A patch of protein surface that mixes oil with both kinds of charge is an awkward thing to bind. This site, on a tetratricopeptide repeat protein from Pseudomonadota, has greasy helical side chains sitting among acids and bases. A partner has to cover the grease without stranding a charge away from water. Here a 91-residue minibinder takes that on, one change at a time. All the structures and effects below come from computation, with no experiment behind them.

Target sequence: MPTENVIQKSAALRGKGKFDDAIELIERSIHNIDPDTKVIAWLEAFRAAKEKGDQALTRKYAELVASEEPDMPSVQDYL

Starting binder: MLSKKEKEEIKKGLEKLLEVVKKAFNMPKEEQKKEIKKHLLKILDLINKFGSSEEVQKYLSLVRKAYEIGILKGDLDGLIIEIEIIIAALN

Computed backbone of the complex, before any changes:
């Protein structure tokens, strides 16, 4: 599945500490990701931004996740 | 690596999701998808809380597969089977 590959690949990059690469992969791929799956992609970008320590990007992606799932526990402290 | 306590937490979340899916058979399709999506996303969020290890990535991949079956394909019977497989792997 192309969408699963992108999100999984981004998660692997995040696991290696390659946060900018993980975020860029999500950003350049988002237009090709199924509308119902975009929230999962944004959640992955959120985690990469958070682990990078980039407060502005963390808030950006927290807001994108919350626009689809307002009750997502992990993003609440960053809205 | 996932601890026994972390695995139990994921298992409890999946057991609640299983109940949600079984009840969803009695809902209109739009409500089914919305309800199941919400709970699946919360499971992904929960597992990600426990890190980015290879074991965590394995369970994230399994739950993403369940998401494809239930949300993208609309196959609730297949979704139940996938949830039960993940629960068994956590035992």
């Amino acid at each position: 599945m192309p969408t699963e590959n992108v999100i999984q690949k981004s998660a692997a990059l995040r696991g290696k500490g390659k946060f900018d690469d993980a975020i860029e992969l999500i950003e350049r791929s988002i237009h090709n990701i199924d509308p119902d799956t975009k929230v999962i992609a944004w959640l992955e970008a959120f985690r990469a931004a958070k682990e990078k320590g980039d407060q502005a990007l963390t808030r950006k992606y927290a807001e994108l996740v919350a626009s689809e799932e307002p009750d997502m526990p992990s993003v609440q402290d960053y809205l | 690596m996932l601890s026994k306590k972390e695995k139990e937490e994921i298992k409890k979340g999946l057991e609640k999701l299983l109940e949600v899916v079984k009840k969803a058979f009695n809902m209109p399709k739009e409500e089914q998808k919305k309800e199941i999506k919400k709970h699946l996303l919360k499971i992904l969020d929960l597992i990600n809380k426990f890190g980015s290890s290879e074991e965590v990535q394995k369970y994230l991949s399994l739950v993403r597969k369940a998401y494809e079956i239930g949300i993208l394909k609309g196959d609730l019977d297949g979704l139940i089977i996938e949830i039960e497989i993940i629960i068994a792997a956590l035992n």

The binder meets the target with its second and third helices. Every change is made in the binder, and each variant is compared with the template, meaning the best design so far.

Q: True or false: Lys37Asn would boost predicted affinity for the target.

A: False; predicted affinity falls sharply. Lys37, on helix 2, forms a salt bridge with the target's Asp36. Asparagine is shorter and neutral, and with it the model cannot place the binder reliably. The charge pair probably helps anchor this end of the interface.

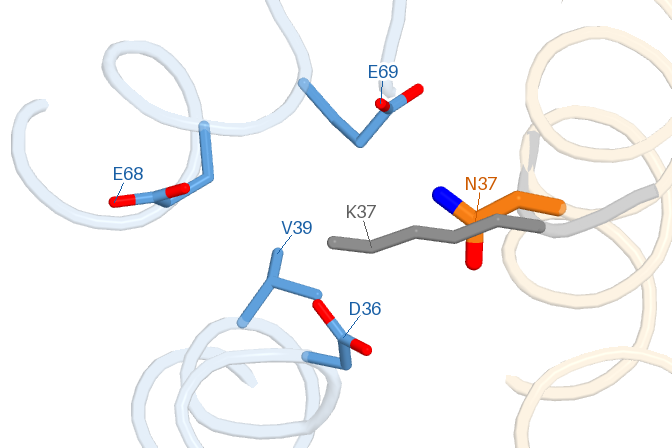
Lys37Asn near the target's Asp36, Val39 and Glu69, with the old side chain in gray, the new one in orange and target residues in blue. Dashes in these pictures mark polar contacts in a single prediction; the description keeps to bonds found in a majority of the models.

Q: Is Glu68Ser modelled as a stronger or weaker binder than the template?

A: Neither, about on par. Glu68, on helix 3, sits near the target's Glu4, acid against acid. Serine removes that pairing but finds no lasting partner. A few contacts appear elsewhere without tipping the balance, so the repulsion seems to cost little.

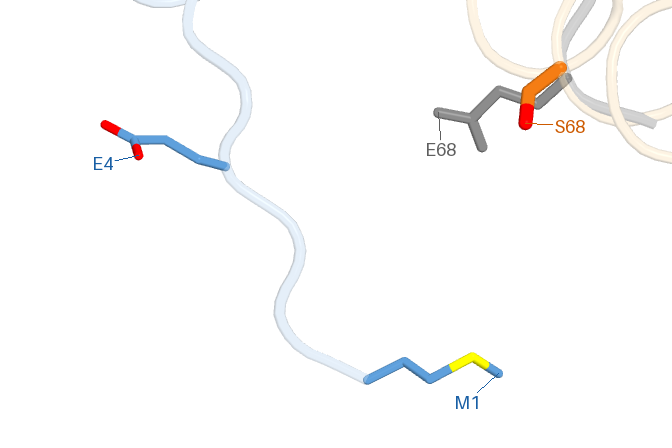
Glu68Ser beside the target's Met1 and Glu4.

Q: Is Asp45Val predicted to be the better binder here?

A: No, predicted far worse. Asp45, on helix 2, makes a salt bridge with the target's Arg47, rests against its Met72 and Ser74, and hydrogen bonds to both the side chain and backbone of that serine. Valine can supply none of those polar links, which may be why no trustworthy complex emerges.

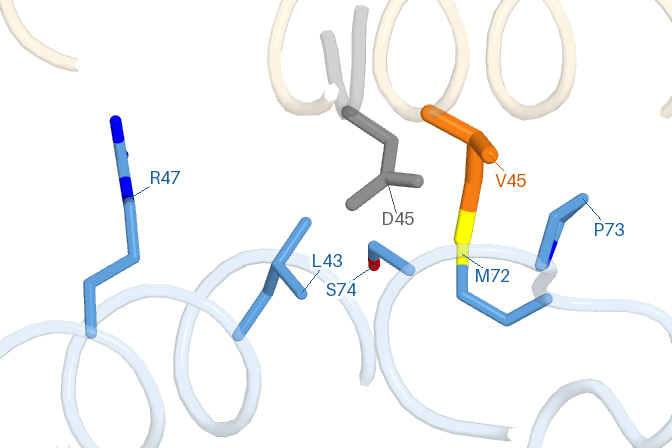
Asp45Val among the target's Leu43, Arg47, Met72 and Ser74.

Q: Lys49Glu: good idea or bad idea for binding?

A: Good idea, predicted affinity rises. Lys49, on helix 2, has no consistent partner, while glutamate forms a salt bridge with the target's Arg47. Reversing the charge plausibly helps twice, removing a positive group near the arginine and supplying a negative one. Lys49Glu joins the template.

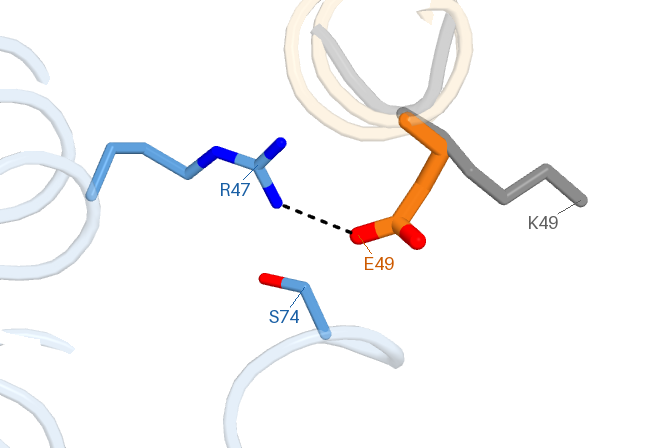
Lys49Glu with the target's Arg47 and Ser74.

Q: Suppose we only keep variants that improve predicted binding. Does Lys38Asn qualify?

A: It doesn't; predicted binding is flat. Lys38, on helix 2, only grazes the target's Glu69. Asparagine hydrogen bonds to the target's Glu69 and Asp71, and the binder's Lys42 picks up a salt bridge with Asp71. Giving up a positive charge beside two acids may cancel those gains.

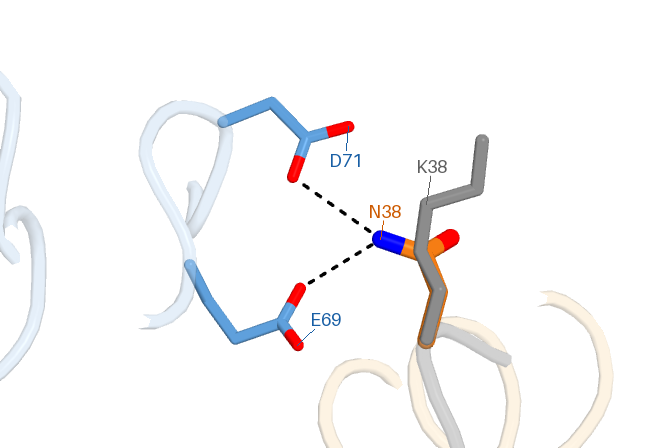
Lys38Asn with the target's Glu69 and Asp71.

Q: True or false: Arg64Leu would raise the computed affinity.

A: True, it goes up. Arg64, on helix 3, leans on the target's Ile7. Leucine keeps that contact and adds the target's Gln8 and Ile40, and a compact hydrocarbon likely suits two isoleucines better than a long, charged side chain does.

Farther away, the binder's Gly51 and Ser52 engage the target's Arg14, and its Gln57 settles against the target's Ala12, although the Glu49 salt bridge is lost. Arg64Leu is carried forward alongside Lys49Glu.

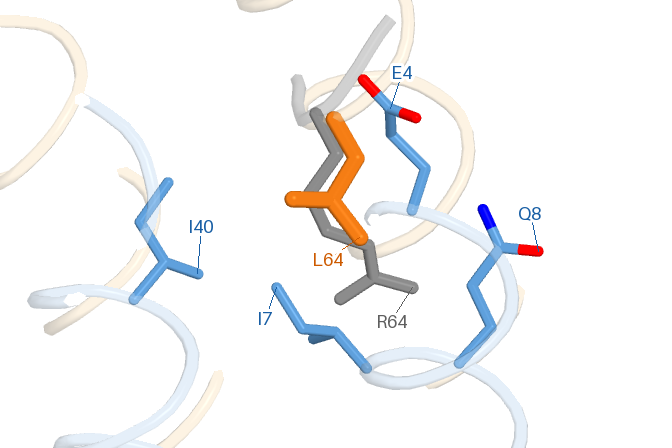
Arg64Leu among the target's Ile7, Gln8 and Ile40.

Q: Does Asp45Asn come out stronger or weaker than the template?

A: Much weaker, by prediction. In this template Asp45 no longer pairs with the target's Arg47, but it touches the target's Leu43 and Met72 and still holds Ser74 by side chain and backbone. Asparagine keeps the Met72 contact and the bond to the serine side chain, but loses Leu43 and the backbone bond. The two residues are nearly the same shape, so the carboxylate itself appears to matter.

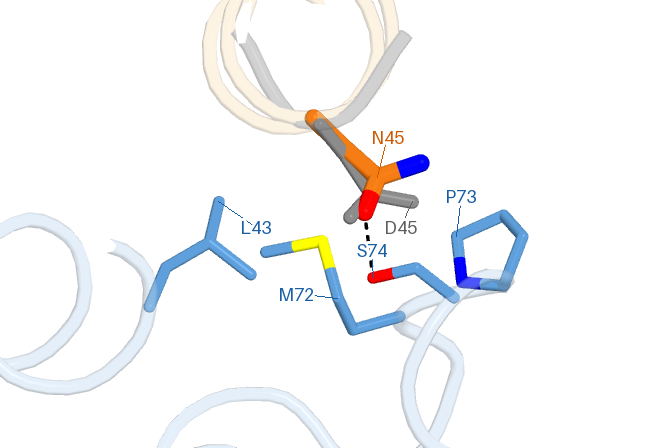
Asp45Asn with the target's Leu43, Met72, Pro73 and Ser74.

Q: Is Tyr67Trp predicted to bind better?

A: No, predicted comparable. Tyr67, on helix 3, lies against the target's Asp36 and Ile40 and hydrogen bonds to the Asp36 backbone. Tryptophan covers the same residues, also reaches the target's Thr37, and moves the hydrogen bond there. Either ring, with its hydrogen-bond donor, seems able to do the job.

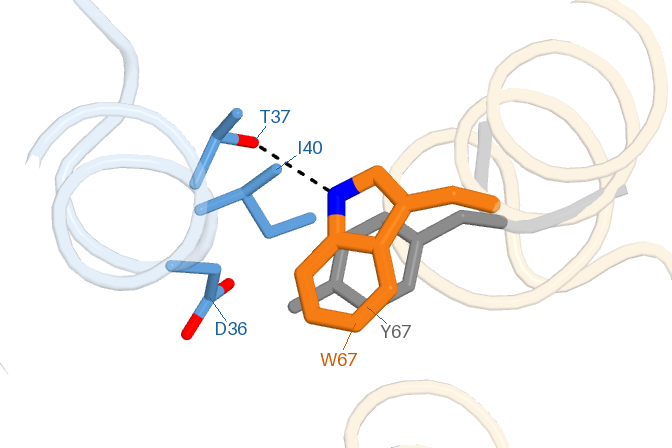
Tyr67Trp with the target's Asp36, Thr37 and Ile40.

Q: How about Leu64Phe, good idea or bad?

A: Bad idea; predicted binding drops steeply. Leucine fits against the target's Ile7, Gln8 and Ile40. Phenylalanine keeps the isoleucines, leaves Gln8 and spreads onto Thr3, Glu4 and Thr37. Meanwhile the binder's Gly51 and Ser52 let go of the target's Arg14. The ring touches more, but its bulk may push the binder out of register.

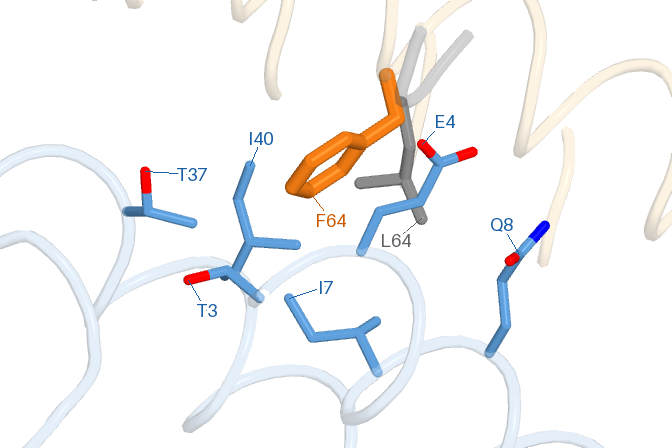
Leu64Phe among the target's Thr3, Glu4, Ile7, Thr37 and Ile40.

Q: If only a predicted gain earns a place, does Leu72Tyr qualify?

A: It doesn't; predicted binding goes down a long way. Leu72, on helix 3, just brushes the target's Asp34, Asp36 and Thr37, and tyrosine brushes only Asp34. Losing such faint contacts hardly explains so large a drop.

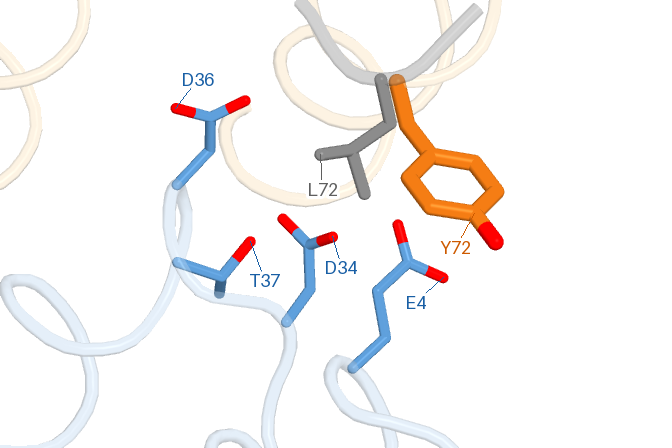
Leu72Tyr near the target's Asp34, Asp36 and Thr37.

Q: True or false: Leu64Glu would improve modelled affinity.

A: False; it falls heavily. Glutamate makes only glancing contact with the target's Ile7, Gln8 and Ile40, where leucine sits snugly. The binder also loses its hold on the target's Arg14. A carboxylate is costly to pull out of water, and isoleucines offer it nothing in return, which probably accounts for the loss.

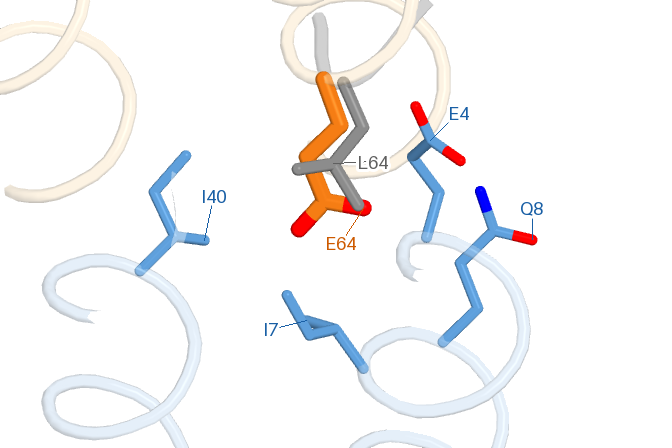
Leu64Glu among the target's Glu4, Ile7, Gln8 and Ile40.

Q: Is Glu68Asp expected to be stronger or weaker than the template?

A: Neither, roughly level. The shorter acid still sits near the target's Glu4, and the binder's Glu49 regains its salt bridge with the target's Arg47 to no net benefit. As with serine, position 68 appears to have little say.

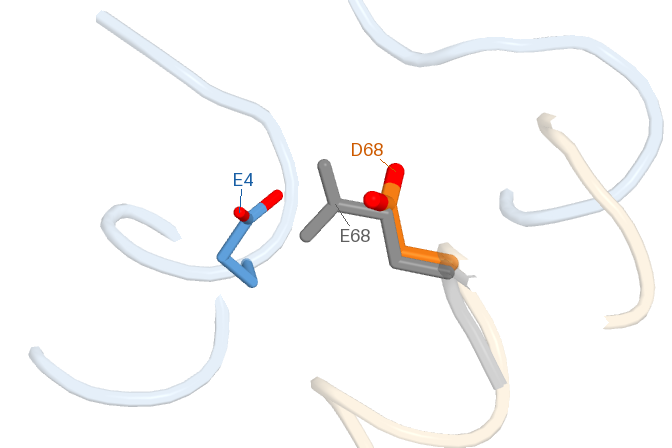
Glu68Asp beside the target's Glu4.

Q: Is Leu72Ala predicted to be the better binder?

A: No, predicted much worse. Alanine gives up leucine's light contacts with the target's Asp34, Asp36 and Thr37. The binder's more distant contacts with the target's Arg14 and Ala12 also vanish, though Glu49 again pairs with Arg47. Since both a larger and a smaller residue do badly, leucine may help seat or shape helix 3, but its own contacts don't settle the matter.

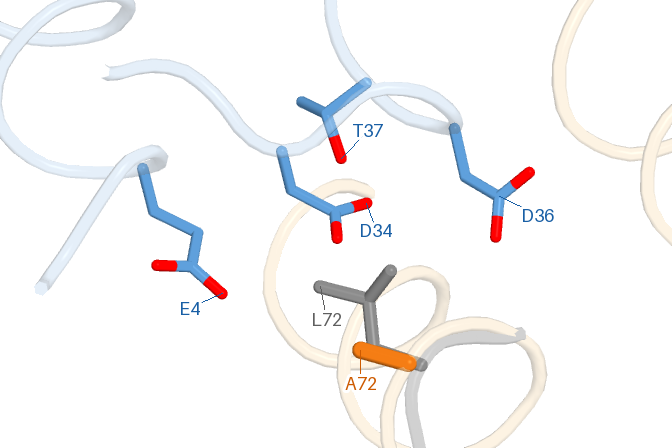
Leu72Ala near the target's Asp34, Asp36 and Thr37.

Q: Glu49Tyr: a good move or a bad one for binding?

A: Neither, really. Predicted binding holds steady. In this template Glu49 only skims the target's Arg47. Tyrosine lies against that arginine, and the binder's Asn48 gains contacts with it and with the target's Leu43. The tie suggests that the earlier gain here may owe as much to removing lysine as to adding an acid.

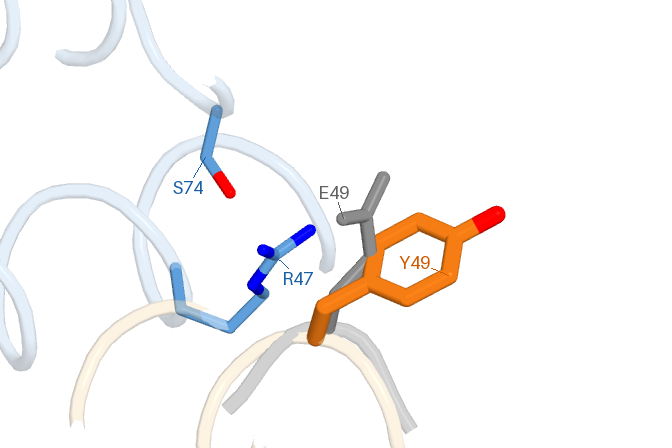
Glu49Tyr with the target's Arg47 and Ser74.

Q: With room only for predicted improvements, does Leu41His make the cut?

A: It doesn't; predicted binding falls a great deal. Leu41, on helix 2, nestles against the target's Val39, Ile40 and Glu69. Histidine keeps the first two, reaches Met72 and hydrogen bonds to Glu69, but the binder's contacts with the target's Arg14 and Ala12 disappear. A flat, polar ring is probably a poor match for this greasy spot, even with a hydrogen bond to offer.

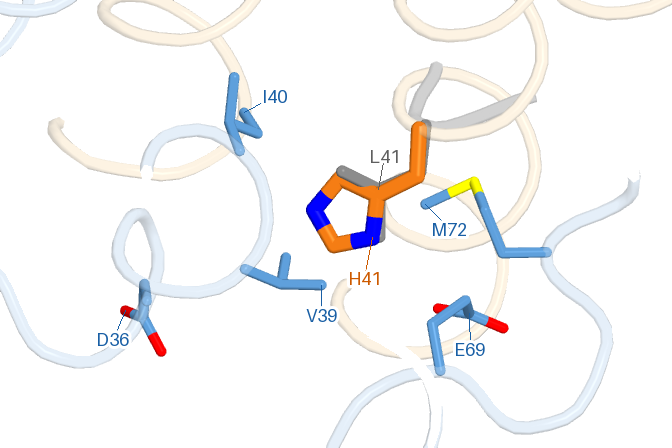
Leu41His among the target's Val39, Ile40, Glu69 and Met72.

Q: True or false: Asn48Gly would boost predicted affinity.

A: True, predicted affinity goes up. Asn48, on helix 2, has a backbone hydrogen bond with the target's Arg47, whereas glycine only lightly meets the target's Arg14 and Arg47. The gains come from its neighbors in the binder. Leu44 takes up a backbone hydrogen bond with Arg47, and Glu49 forms a salt bridge with the target's Lys50 and touches its Ser74.

Glycine usually costs a helix some stability, but here dropping the side chain may let the surfaces settle together. Asn48Gly joins the template.

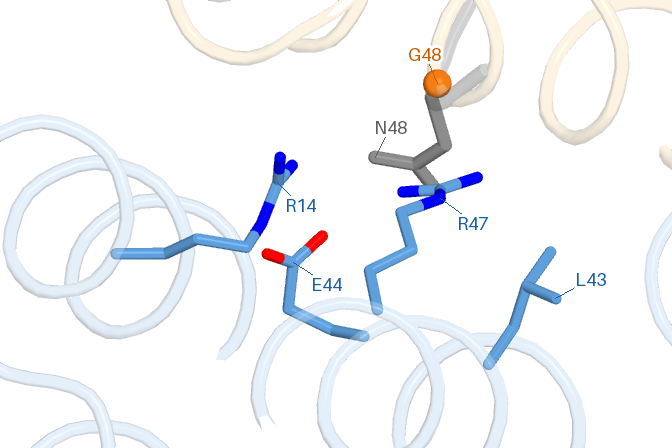
Asn48Gly with the target's Arg14, Leu43, Glu44 and Arg47.

Q: Is Asp45Tyr a stronger or weaker binder in the model?

A: Far weaker. Aspartate tucks against the target's Leu43 and Met72 while hydrogen bonding to Ser74, and with tyrosine the model finds no convincing way to dock the binder. Like valine and asparagine, tyrosine lacks the carboxylate, and its size probably adds to the trouble.

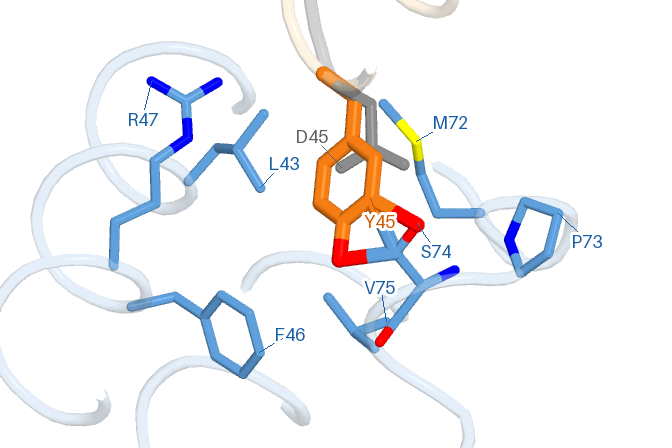
Asp45Tyr among the target's Leu43, Arg47, Met72 and Ser74.

Q: Is Ile71Arg predicted to come out ahead?

A: No, predicted worse. Ile71, on helix 3, rests against the target's Asp36. Arginine turns that contact into a salt bridge, but the binder's Lys33 loses its own bridge to Asp36, and Leu72 comes away from the target's Asp34. The arginine seems to compete for an acid that already has partners.

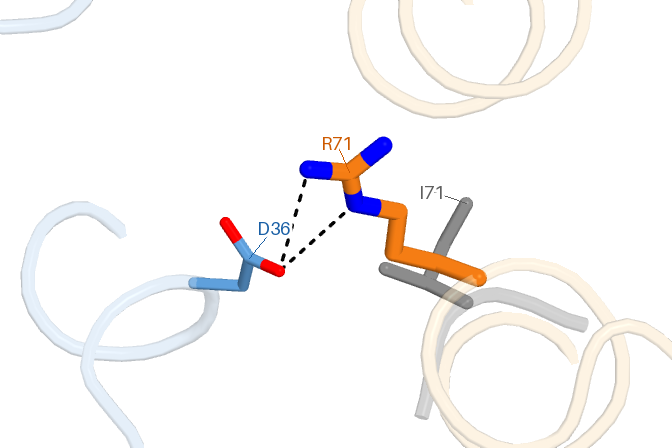
Ile71Arg beside the target's Asp36.

The best design overall is Asn48Gly/Lys49Glu/Arg64Leu. It is predicted to bind far better than the starting design, and its interface is modelled with confidence.

Final binder: MLSKKEKEEIKKGLEKLLEVVKKAFNMPKEEQKKEIKKHLLKILDLIGEFGSSEEVQKYLSLVLKAYEIGILKGDLDGLIIEIEIIIAALN

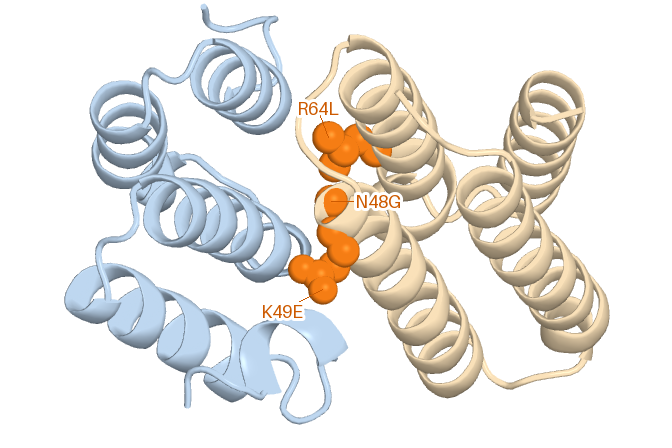
The final complex, with the target in pale blue, the binder in pale orange and the side chains that differ from the start as orange spheres.

So what does this target want? The predictions favor medium-sized aliphatic side chains over its greasy patch, with the binder's Leu41 on the target's Val39 and Ile40, and Leu64 on its Ile7 and Ile40. Around that patch they favor specific polar anchors: the binder's Asp45 for the target's Ser74, and Lys37, accompanied by Lys33, for its Asp36. Near Asp36 they also favor keeping the binder's Ile71 and Leu72, with a hydrogen-bonding aromatic ring at 67.

Facing the target's Arg14, Arg47 and Lys50, the preference is for glycine at binder position 48 and an acid at 49, where tyrosine did as well before the glycine arrived. Positions 38 and 68 tolerate the changes tried. The predictions argue against replacing Asp45, putting a polar ring at 41, adding charge or extra bulk at 64, and crowding the target's Asp36 with another positive side chain.